# Refining a helical minibinder against glycine cleavage system H protein

The target is the glycine cleavage system H protein from an unclassified member of the Bdellovibrionales. H proteins use a lipoyl group to carry reaction intermediates between the enzymes that break down glycine. The site considered here spans beta strands, a connecting loop and a neighboring helical stretch, and it mixes exposed hydrophobic side chains with acidic ones.

Target sequence: MAHEIKPNLKYTDDHEWALLEGDVLTFGITDFAQSSLGDIVFVEFPEIGSMLEKGNPCGVIESIKSVNDLFSPASGEVLEVNENVSDSPENINHNAFGSWLVKVKITNKSEFDQLMSANEYKIHCEKIS

Starting minibinder, 63 residues long: DRALREFLRVARKLGGYPELAREAERVARFTEAYRASGAVNPQVERRLEELFRRVIAKYRAAQ

Here is the predicted structure of the unmutated complex.
């Protein structure tokens, strides 16, 4: 039915959620995204230390049905990837918002400020439903 | 296929490379899930071949 949207997060139009704490942005995919993908069987993360650019693909989320890019919500250096999700990709299906994927030390805070609010993301999801 | 056979051969030799061995295990689990599904999906098959080649290449570079 309706997919959960957390009010304290920012969102992309490609269905990533983002949380900024200091200069470290944590991101993953939304409940909408995991439901659309079906059973997730593999994830690929960027290398730690690599530089990401907002809006560019930085990883892959894979189900039996499809191969889908993971897009970065912001530019910056990859600090950490969630190895627990690499080992158990189905955790994303069980709890998308609890299954963070990548932590980034951001280089441009305005990129985060420009992301969708929870209400804007809700409207976005309604338009494409 | 040929890439899968070579991947499996390499995967047996990763005792000295624990991080690459973990990567290979994830790729093997993906392969098993795909084969168990009975699906025929060329996009997923191409992705699996890329992952096999990546593990093989990393092993050969470490030799």
């Amino acid at each position: 039915m309706a997919h959960e949207i957390k009010p304290n997060l920012k969102y992309t139009d490609d269905h990533e959620w983002a949380l900024l704490e200091g200069d470290v942005l944590t991101f993953g995919i939304t409940d909408f995204a995991q439901s659309s993908l079906g059973d997730i069987v593999f994830v690929e993360f960027p290398e730690i230390g690599s530089m990401l650019e907002k809006g560019n693909p930085c990883g892959v989320i894979e189900s039996i049905k499809s191969v889908n890019d993971l897009f970065s919500p912001a530019s910056g250096e990859v600090l950490e990837v969630n190895e627990n999700v690499s080992d158990s990709p189905e955790n994303i299906n069980h709890n998308a918002f609890g299954s963070w994927l990548v932590k980034v030390k951001i280089t441009n805070k305005s990129e985060f400020d420009q992301l969708m609010s929870a209400n804007e993301y809700k409207i976005h999801c309604e338009k494409i439903s | 296929d040929r890439a899968l056979r070579e991947f499996l051969r390499v995967a047996r030799k990763l005792g000295g490379y624990p991080e690459l061995a973990r990567e290979a295990e994830r790729v093997a689990r993906f392969t098993e899930a795909y084969r168990a599904s009975g699906a025929v999906n060329p996009q997923v098959e191409r992705r699996l071949e890329e992952l096999f080649r990546r593990v093989i290449a990393k092993y050969r570079a470490a030799q």

All structures and effects on binding described here come from computer prediction, not from experiments. Each mutant is built from the working design, the best one so far, and compared with it.

In the starting model, the binder's second helix runs from target Glu83 and Asp87, across Phe42 and Val41, to Ile64. Its third helix faces target Glu44, Glu62 and Val67.

## The helices over the target's strands

The first mutant, A33G, is predicted to bind far worse. Binder Ala33 rests against target Val41, and with glycine there the binder cannot be placed reliably. Glycine removes the methyl group and makes the backbone more flexible, so it may cost both packing and helix stability. Alanine stays.

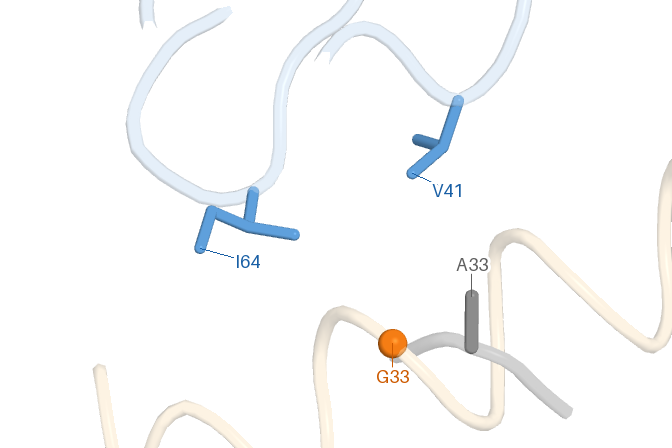
A33G near target Val41 and Ile64, with the old side chain in gray, the new one in orange and target residues in blue, as in all the close-ups. Each close-up shows one of several predicted models, with close polar atoms joined by dashes; the description keeps to bonds found in a majority of the models.

With Q43E/R53K, predicted affinity is essentially unchanged. Binder residue 43 touches target Val67 as either glutamine or the similarly shaped glutamate, while residue 53 makes no lasting contact in either form. Elsewhere, binder Arg26 loses its salt bridge to target Glu83. The pair offers no advantage and is not kept.

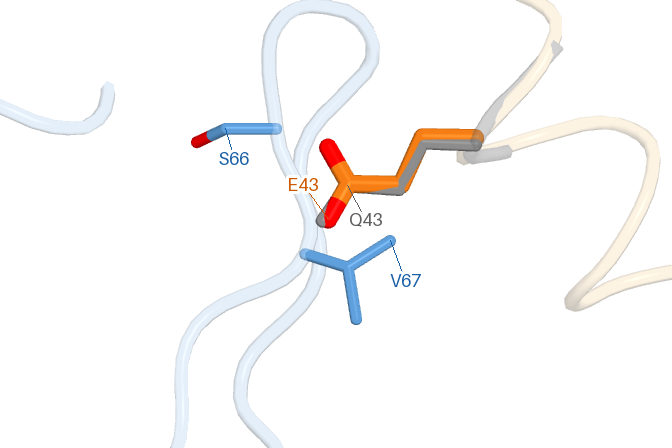
Q43E beside target Ser66 and Val67.

F30L is predicted to impair binding severely. Binder Phe30 lies against target Val41, Phe42 and Glu62, whereas the leucine mutant has no dependable bound position. Leucine is also hydrophobic, but its smaller, branched side chain probably cannot cover this surface as a flat ring does.

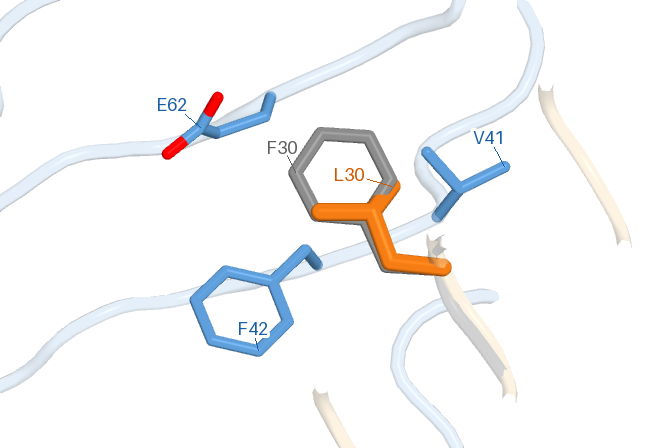
F30L laid onto the earlier design's pose, with target Val41, Phe42 and Glu62.

The double mutant R29E/F30L ranks far worse. Binder Arg29 only grazes target Asp87 beforehand, and afterward the whole binding arrangement is uncertain. A glutamate could repel that aspartate, but F30L alone is enough for a large drop, so the effect of R29E cannot be judged. The starting sequence remains the working design.

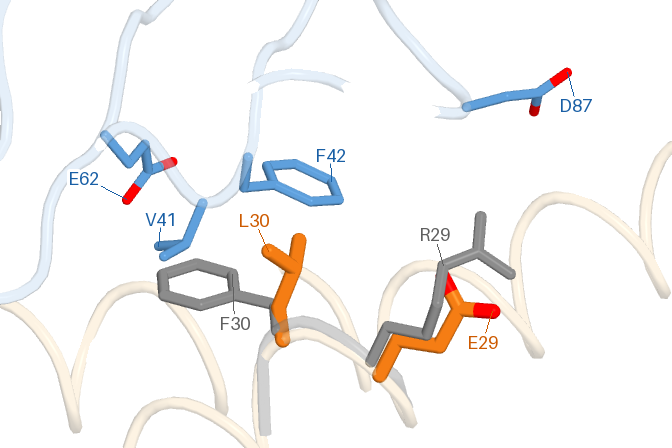
R29E/F30L laid onto the earlier design's pose, with target Val41, Phe42, Glu62 and Asp87.

## The second helix, between target Asp87 and Phe42

R29K is predicted to improve binding. Where the binder's arginine merely brushes target Asp87, lysine donates a hydrogen bond to that residue's backbone and forms a salt bridge with target Glu90. Both side chains are positive, so the gain probably comes from geometry: lysine's compact ammonium group may fit where arginine's broad guanidinium group does not. R29K enters the working design.

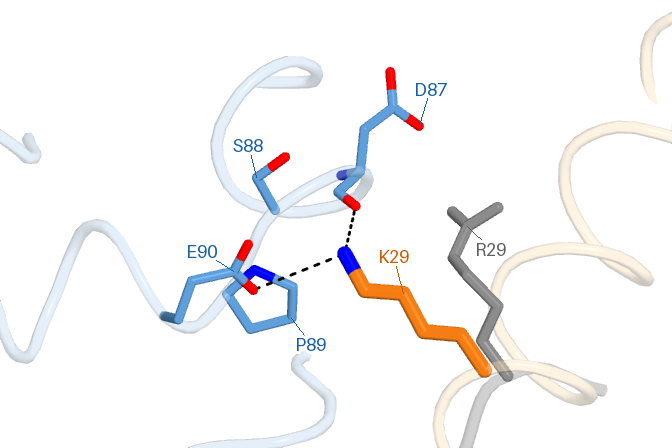
R29K with target Asp87, Ser88, Pro89 and Glu90.

For F30M, predicted affinity is much lower. The binder gives up the ring that covers target Val41, Phe42 and Glu62, and no convincing complex emerges. Neither flexible methionine nor branched leucine stands in for phenylalanine, which suggests that this patch needs the ring's size and shape as well as its hydrophobicity.

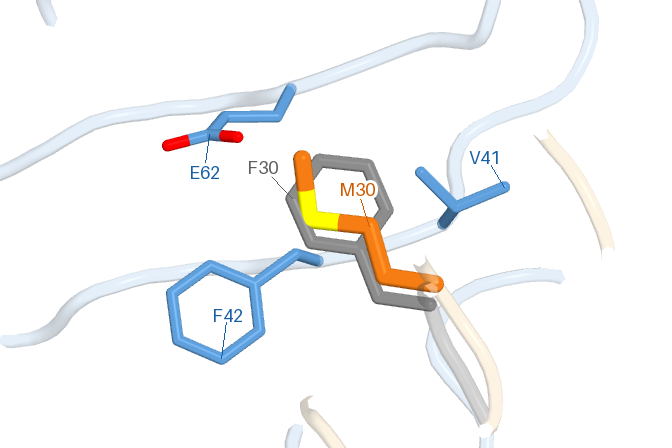
F30M opposite target Val41, Phe42 and Glu62.

R26Q is predicted to diminish binding sharply. Binder Arg26 forms salt bridges with target Glu83 and Asp87 and lies along Phe42, Ser86 and Asp87. With glutamine, the binder's placement becomes unreliable. A shorter, neutral amide can still form hydrogen bonds, but it presumably lacks the reach and charge for this acidic patch. The working design retains Arg26 and Phe30.

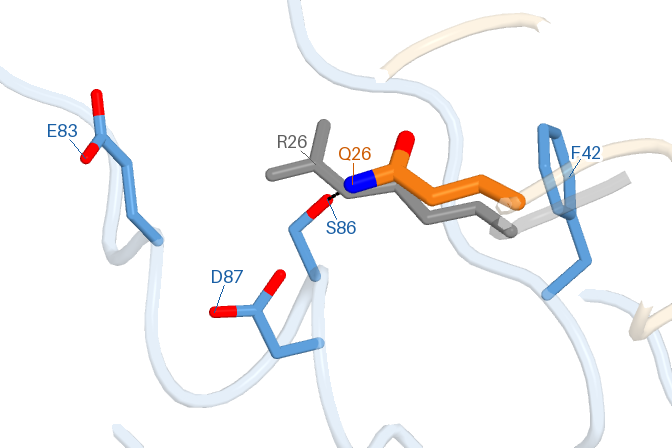
R26Q among target Phe42, Glu83, Ser86 and Asp87.

## The surface around target Glu44 and Glu62

The V27I/L51K mutant is predicted to bind better. Both binder positions touch target Phe42 before and after, and Lys51 adds salt bridges to target Glu44 and Glu62. Lysine plausibly suits this boundary because its hydrocarbon stem can lie on the ring while its charged tip reaches the acids.

Some packing is lost: binder Arg26 leaves target Phe42, binder Phe30 leaves target Glu62, and binder Ala33 leaves target Val41. The new salt bridges may outweigh these losses, but neither mutation is tested alone, so the credit belongs to the pair. Both are carried forward.

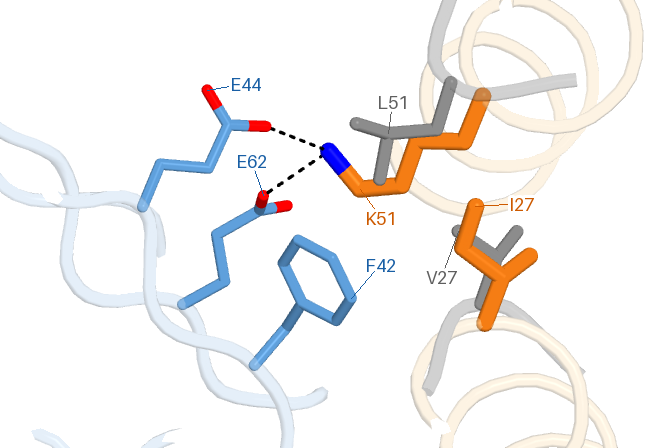
V27I/L51K with target Phe42, Glu44 and Glu62.

K51R ranks much worse. Like lysine, the binder's new arginine touches target Phe42 and pairs with Glu44 and Glu62. Binder Phe30 even regains target Glu62, and binder Ala33 regains target Val41. The contacts do not explain the drop, a reminder that a fuller-looking interface need not rank better. Lys51 stays.

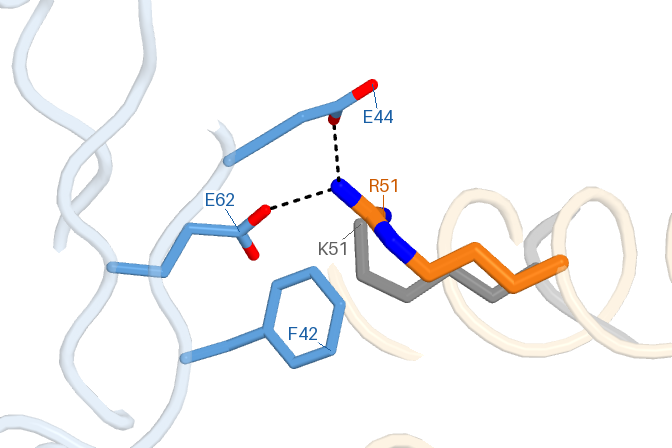
K51R facing target Phe42, Glu44 and Glu62.

With V44L, predicted affinity is higher. Binder Val44 touches target Ile64, and the longer leucine keeps that contact while also reaching target Glu62. Binder Gln43 settles against target Val67, although binder Arg54 loses its salt bridge to target Glu44. The extra carbon probably fills space between the target's loop and the nonpolar stem of its Glu62. V44L joins the working design.

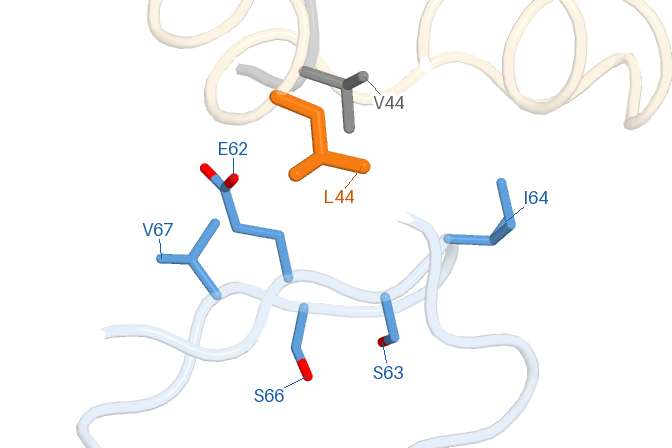
V44L with target Glu62, Ser63, Ile64, Ser66 and Val67.

## The charged flanks of the interface

R22N is predicted to bind far worse. Binder Arg22 forms a salt bridge with target Asp87 in the working design, while asparagine finds no consistent partner. Binder Arg26, one helical turn away, also loses its bridge to target Glu83. Long, positive side chains seem to act together in holding this end of the helix against the acidic patch, and Arg22 is retained.

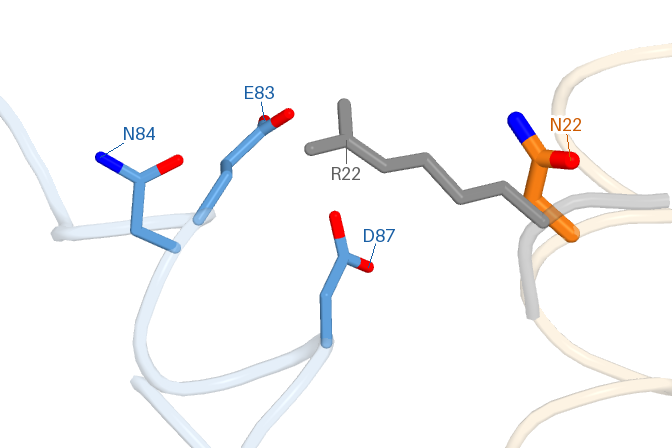
R22N near target Glu83, Asn84 and Asp87.

Q43E/K51R is predicted to impair binding greatly. Binder residue 43 still meets target Val67, and residue 51 keeps its contacts with target Phe42, Glu44 and Glu62. Binder Lys29 gains a hydrogen bond to target Ser88, and binder Phe30 touches target Glu62 again. None of this accounts for the decline. K51R is the likelier cause, given its earlier result alone, and neither mutation is adopted.

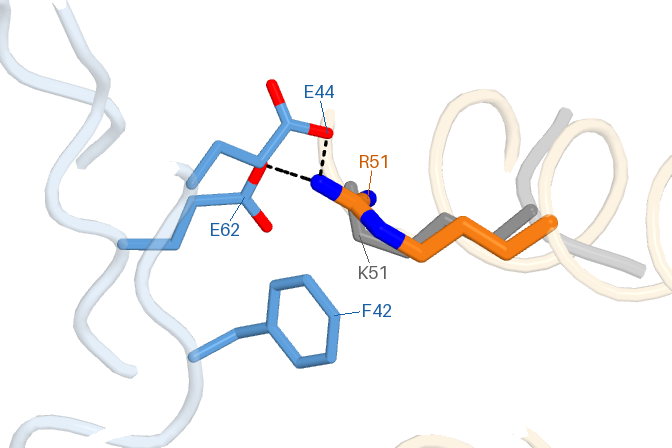
The K51R mutation of Q43E/K51R, with target Phe42, Glu44 and Glu62.

## The target's Ile64 loop and Asp87 patch

Predicted affinity is lower for L44H/R54K. At binder position 44, histidine exchanges leucine's packing against target Glu62 and Ile64 for hydrogen bonds to the backbone of Ser63 and Ile64. Binder residue 54 goes from a marginal contact with target Glu44 to none that persists.

Binder Phe30 and Ala33 recover their contacts with target Glu62 and Val41, respectively, but binder Asn41 loses its hydrogen bond to the backbone of target Ile64. Histidine may compete with that asparagine for the loop, though its effect cannot be separated from that of R54K. The pair is set aside.

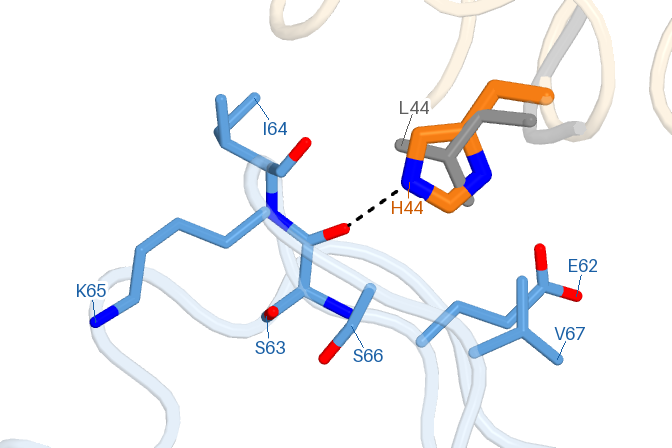
L44H alongside the target segment from Glu62 to Val67.

The R22K/N41D mutant ranks far worse. Beforehand, binder Arg22 pairs with target Asp87, and binder Asn41 hydrogen-bonds to the backbone of target Ile64 and Lys65. Afterward, the model offers no trustworthy placement. Aspartate lacks asparagine's side-chain hydrogen bond donor and brings negative charge to an acidic target, while lysine has less reach than arginine. Either mutation or both could be responsible, and neither is kept.

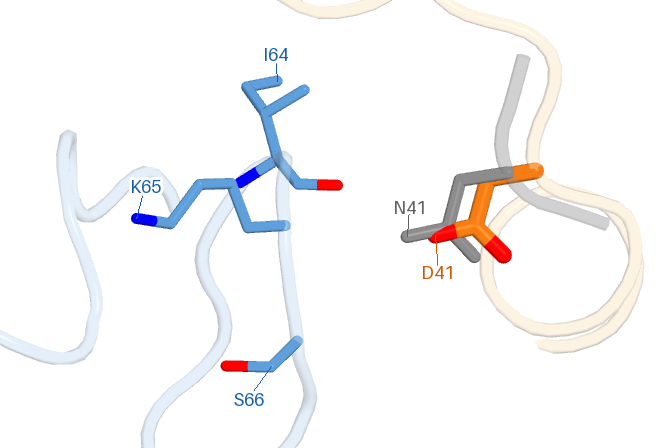
N41D next to target Ile64, Lys65 and Ser66.

R26M gives a much lower predicted affinity. It removes the binder arginine that bridges to target Glu83 and Asp87 and leans on Ser86, leaving the bound position unresolved. Methionine retains much of the length but none of the charge. Since polar glutamine also fares badly here, positive charge is probably the missing ingredient in both cases. Arg26 stays.

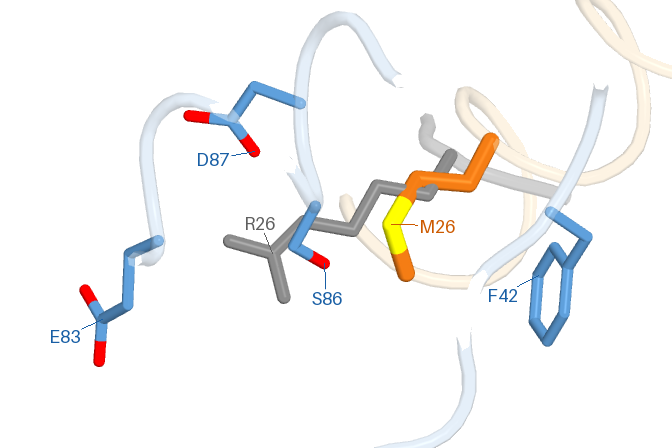
R26M with target Phe42, Glu83, Ser86 and Asp87.

## The side chains facing target Ile64 and Val67

Q43L/L44M is predicted to diminish binding substantially. Binder residue 43 remains against target Val67, but Met44 also turns to that valine, giving up leucine's contacts with target Glu62 and Ile64. Binder Arg54 regains its salt bridge to target Glu44. Lost packing beside the loop is a plausible cause, although Q43L may contribute. The working design is unchanged.

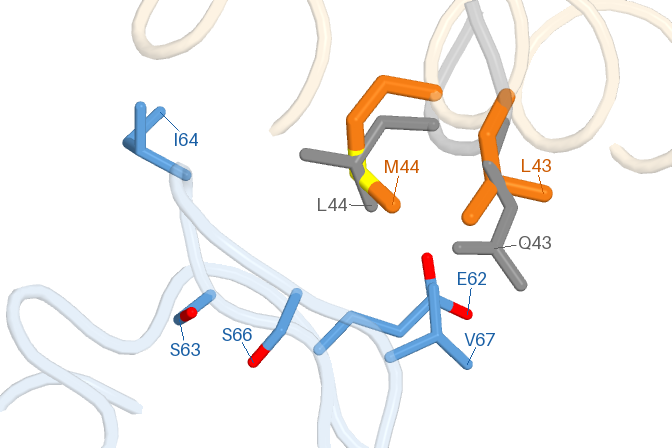
Q43L/L44M with target Glu62, Ser63, Ile64, Ser66 and Val67.

S37T ranks much worse. Serine and threonine both touch target Ile64, but other contacts disappear: binder Asn41 loses its hydrogen bond to that residue's backbone, binder Gln43 leaves target Val67, and binder Arg47 loses its salt bridge to target Glu44. Binder Arg54 pairs with that glutamate instead. The added methyl group may crowd the loop and shift the neighboring helix, and serine is retained.

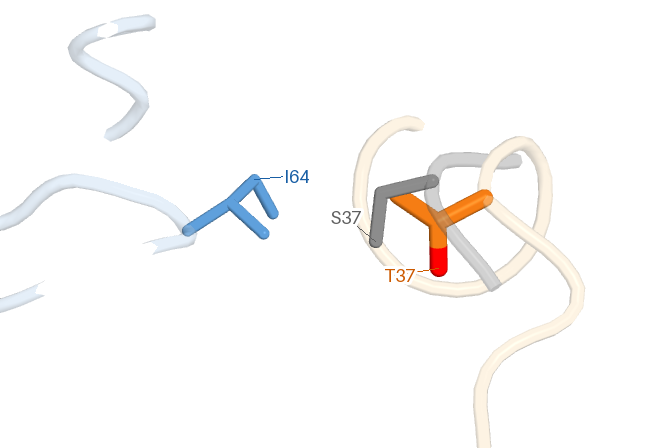
S37T against target Ile64.

L44Y is predicted to bind far worse. Binder Leu44 fits against target Glu62 and Ile64, whereas the tyrosine mutant cannot be positioned with any certainty. Its large, rigid ring is probably too bulky for a space that suits leucine, so the mutation is discarded.

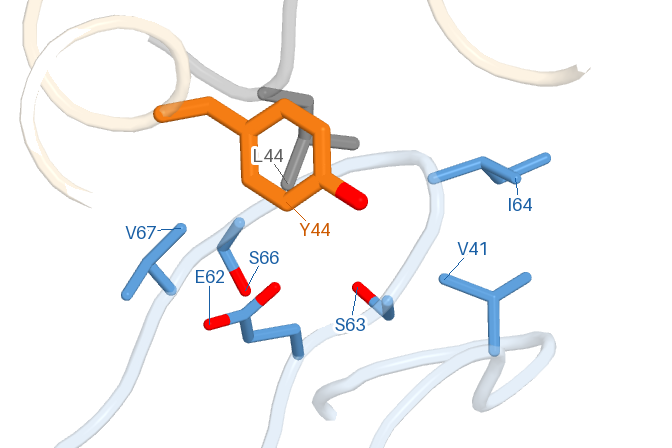
L44Y with target Val41, Glu62, Ser63, Ile64, Ser66 and Val67.

## The whole interface

The best design overall carries V27I/R29K/V44L/L51K. It is predicted to bind far better than the starting design, and its interface is modelled with confidence.

Final sequence: DRALREFLRVARKLGGYPELAREAERIAKFTEAYRASGAVNPQLERRLEEKFRRVIAKYRAAQ

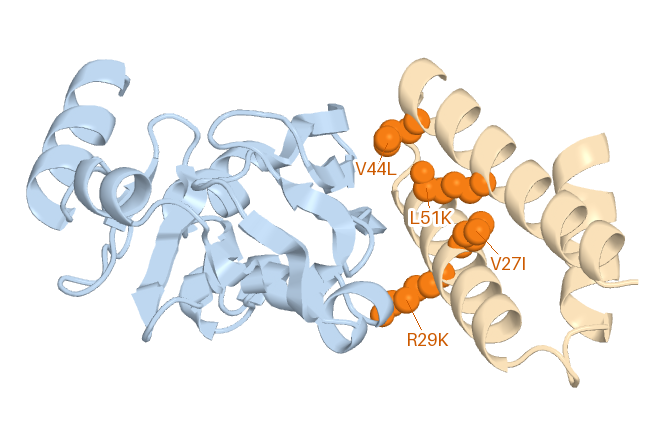
The whole final complex, with the target in pale blue, the binder in pale orange and the side chains that differ from the start as orange spheres.

The predictions favor a binder with a hydrophobic center and positively charged flanks. At the center, aromatic binder Phe30 covers target Val41 and Phe42, with binder Ile27 also against the target's ring. On one flank, binder Arg22, Arg26 and Lys29 meet the acidic patch of target Glu83, Asp87 and Glu90. On the other, binder Arg47 and Lys51 pair with target Glu44 and Glu62. Charge alone is not the whole preference, since lysine ranks above arginine at binder positions 29 and 51.

Around target Ile64, the models favor a close fit from the binder: small Ser37, the amide of Asn41 for backbone hydrogen bonds, and a medium-sized aliphatic side chain in Leu44. They argue against replacing the binder's ring at position 30 with leucine or methionine, removing the charge at 22 or 26, putting glycine at 33, or adding bulk with threonine at 37 or tyrosine at 44.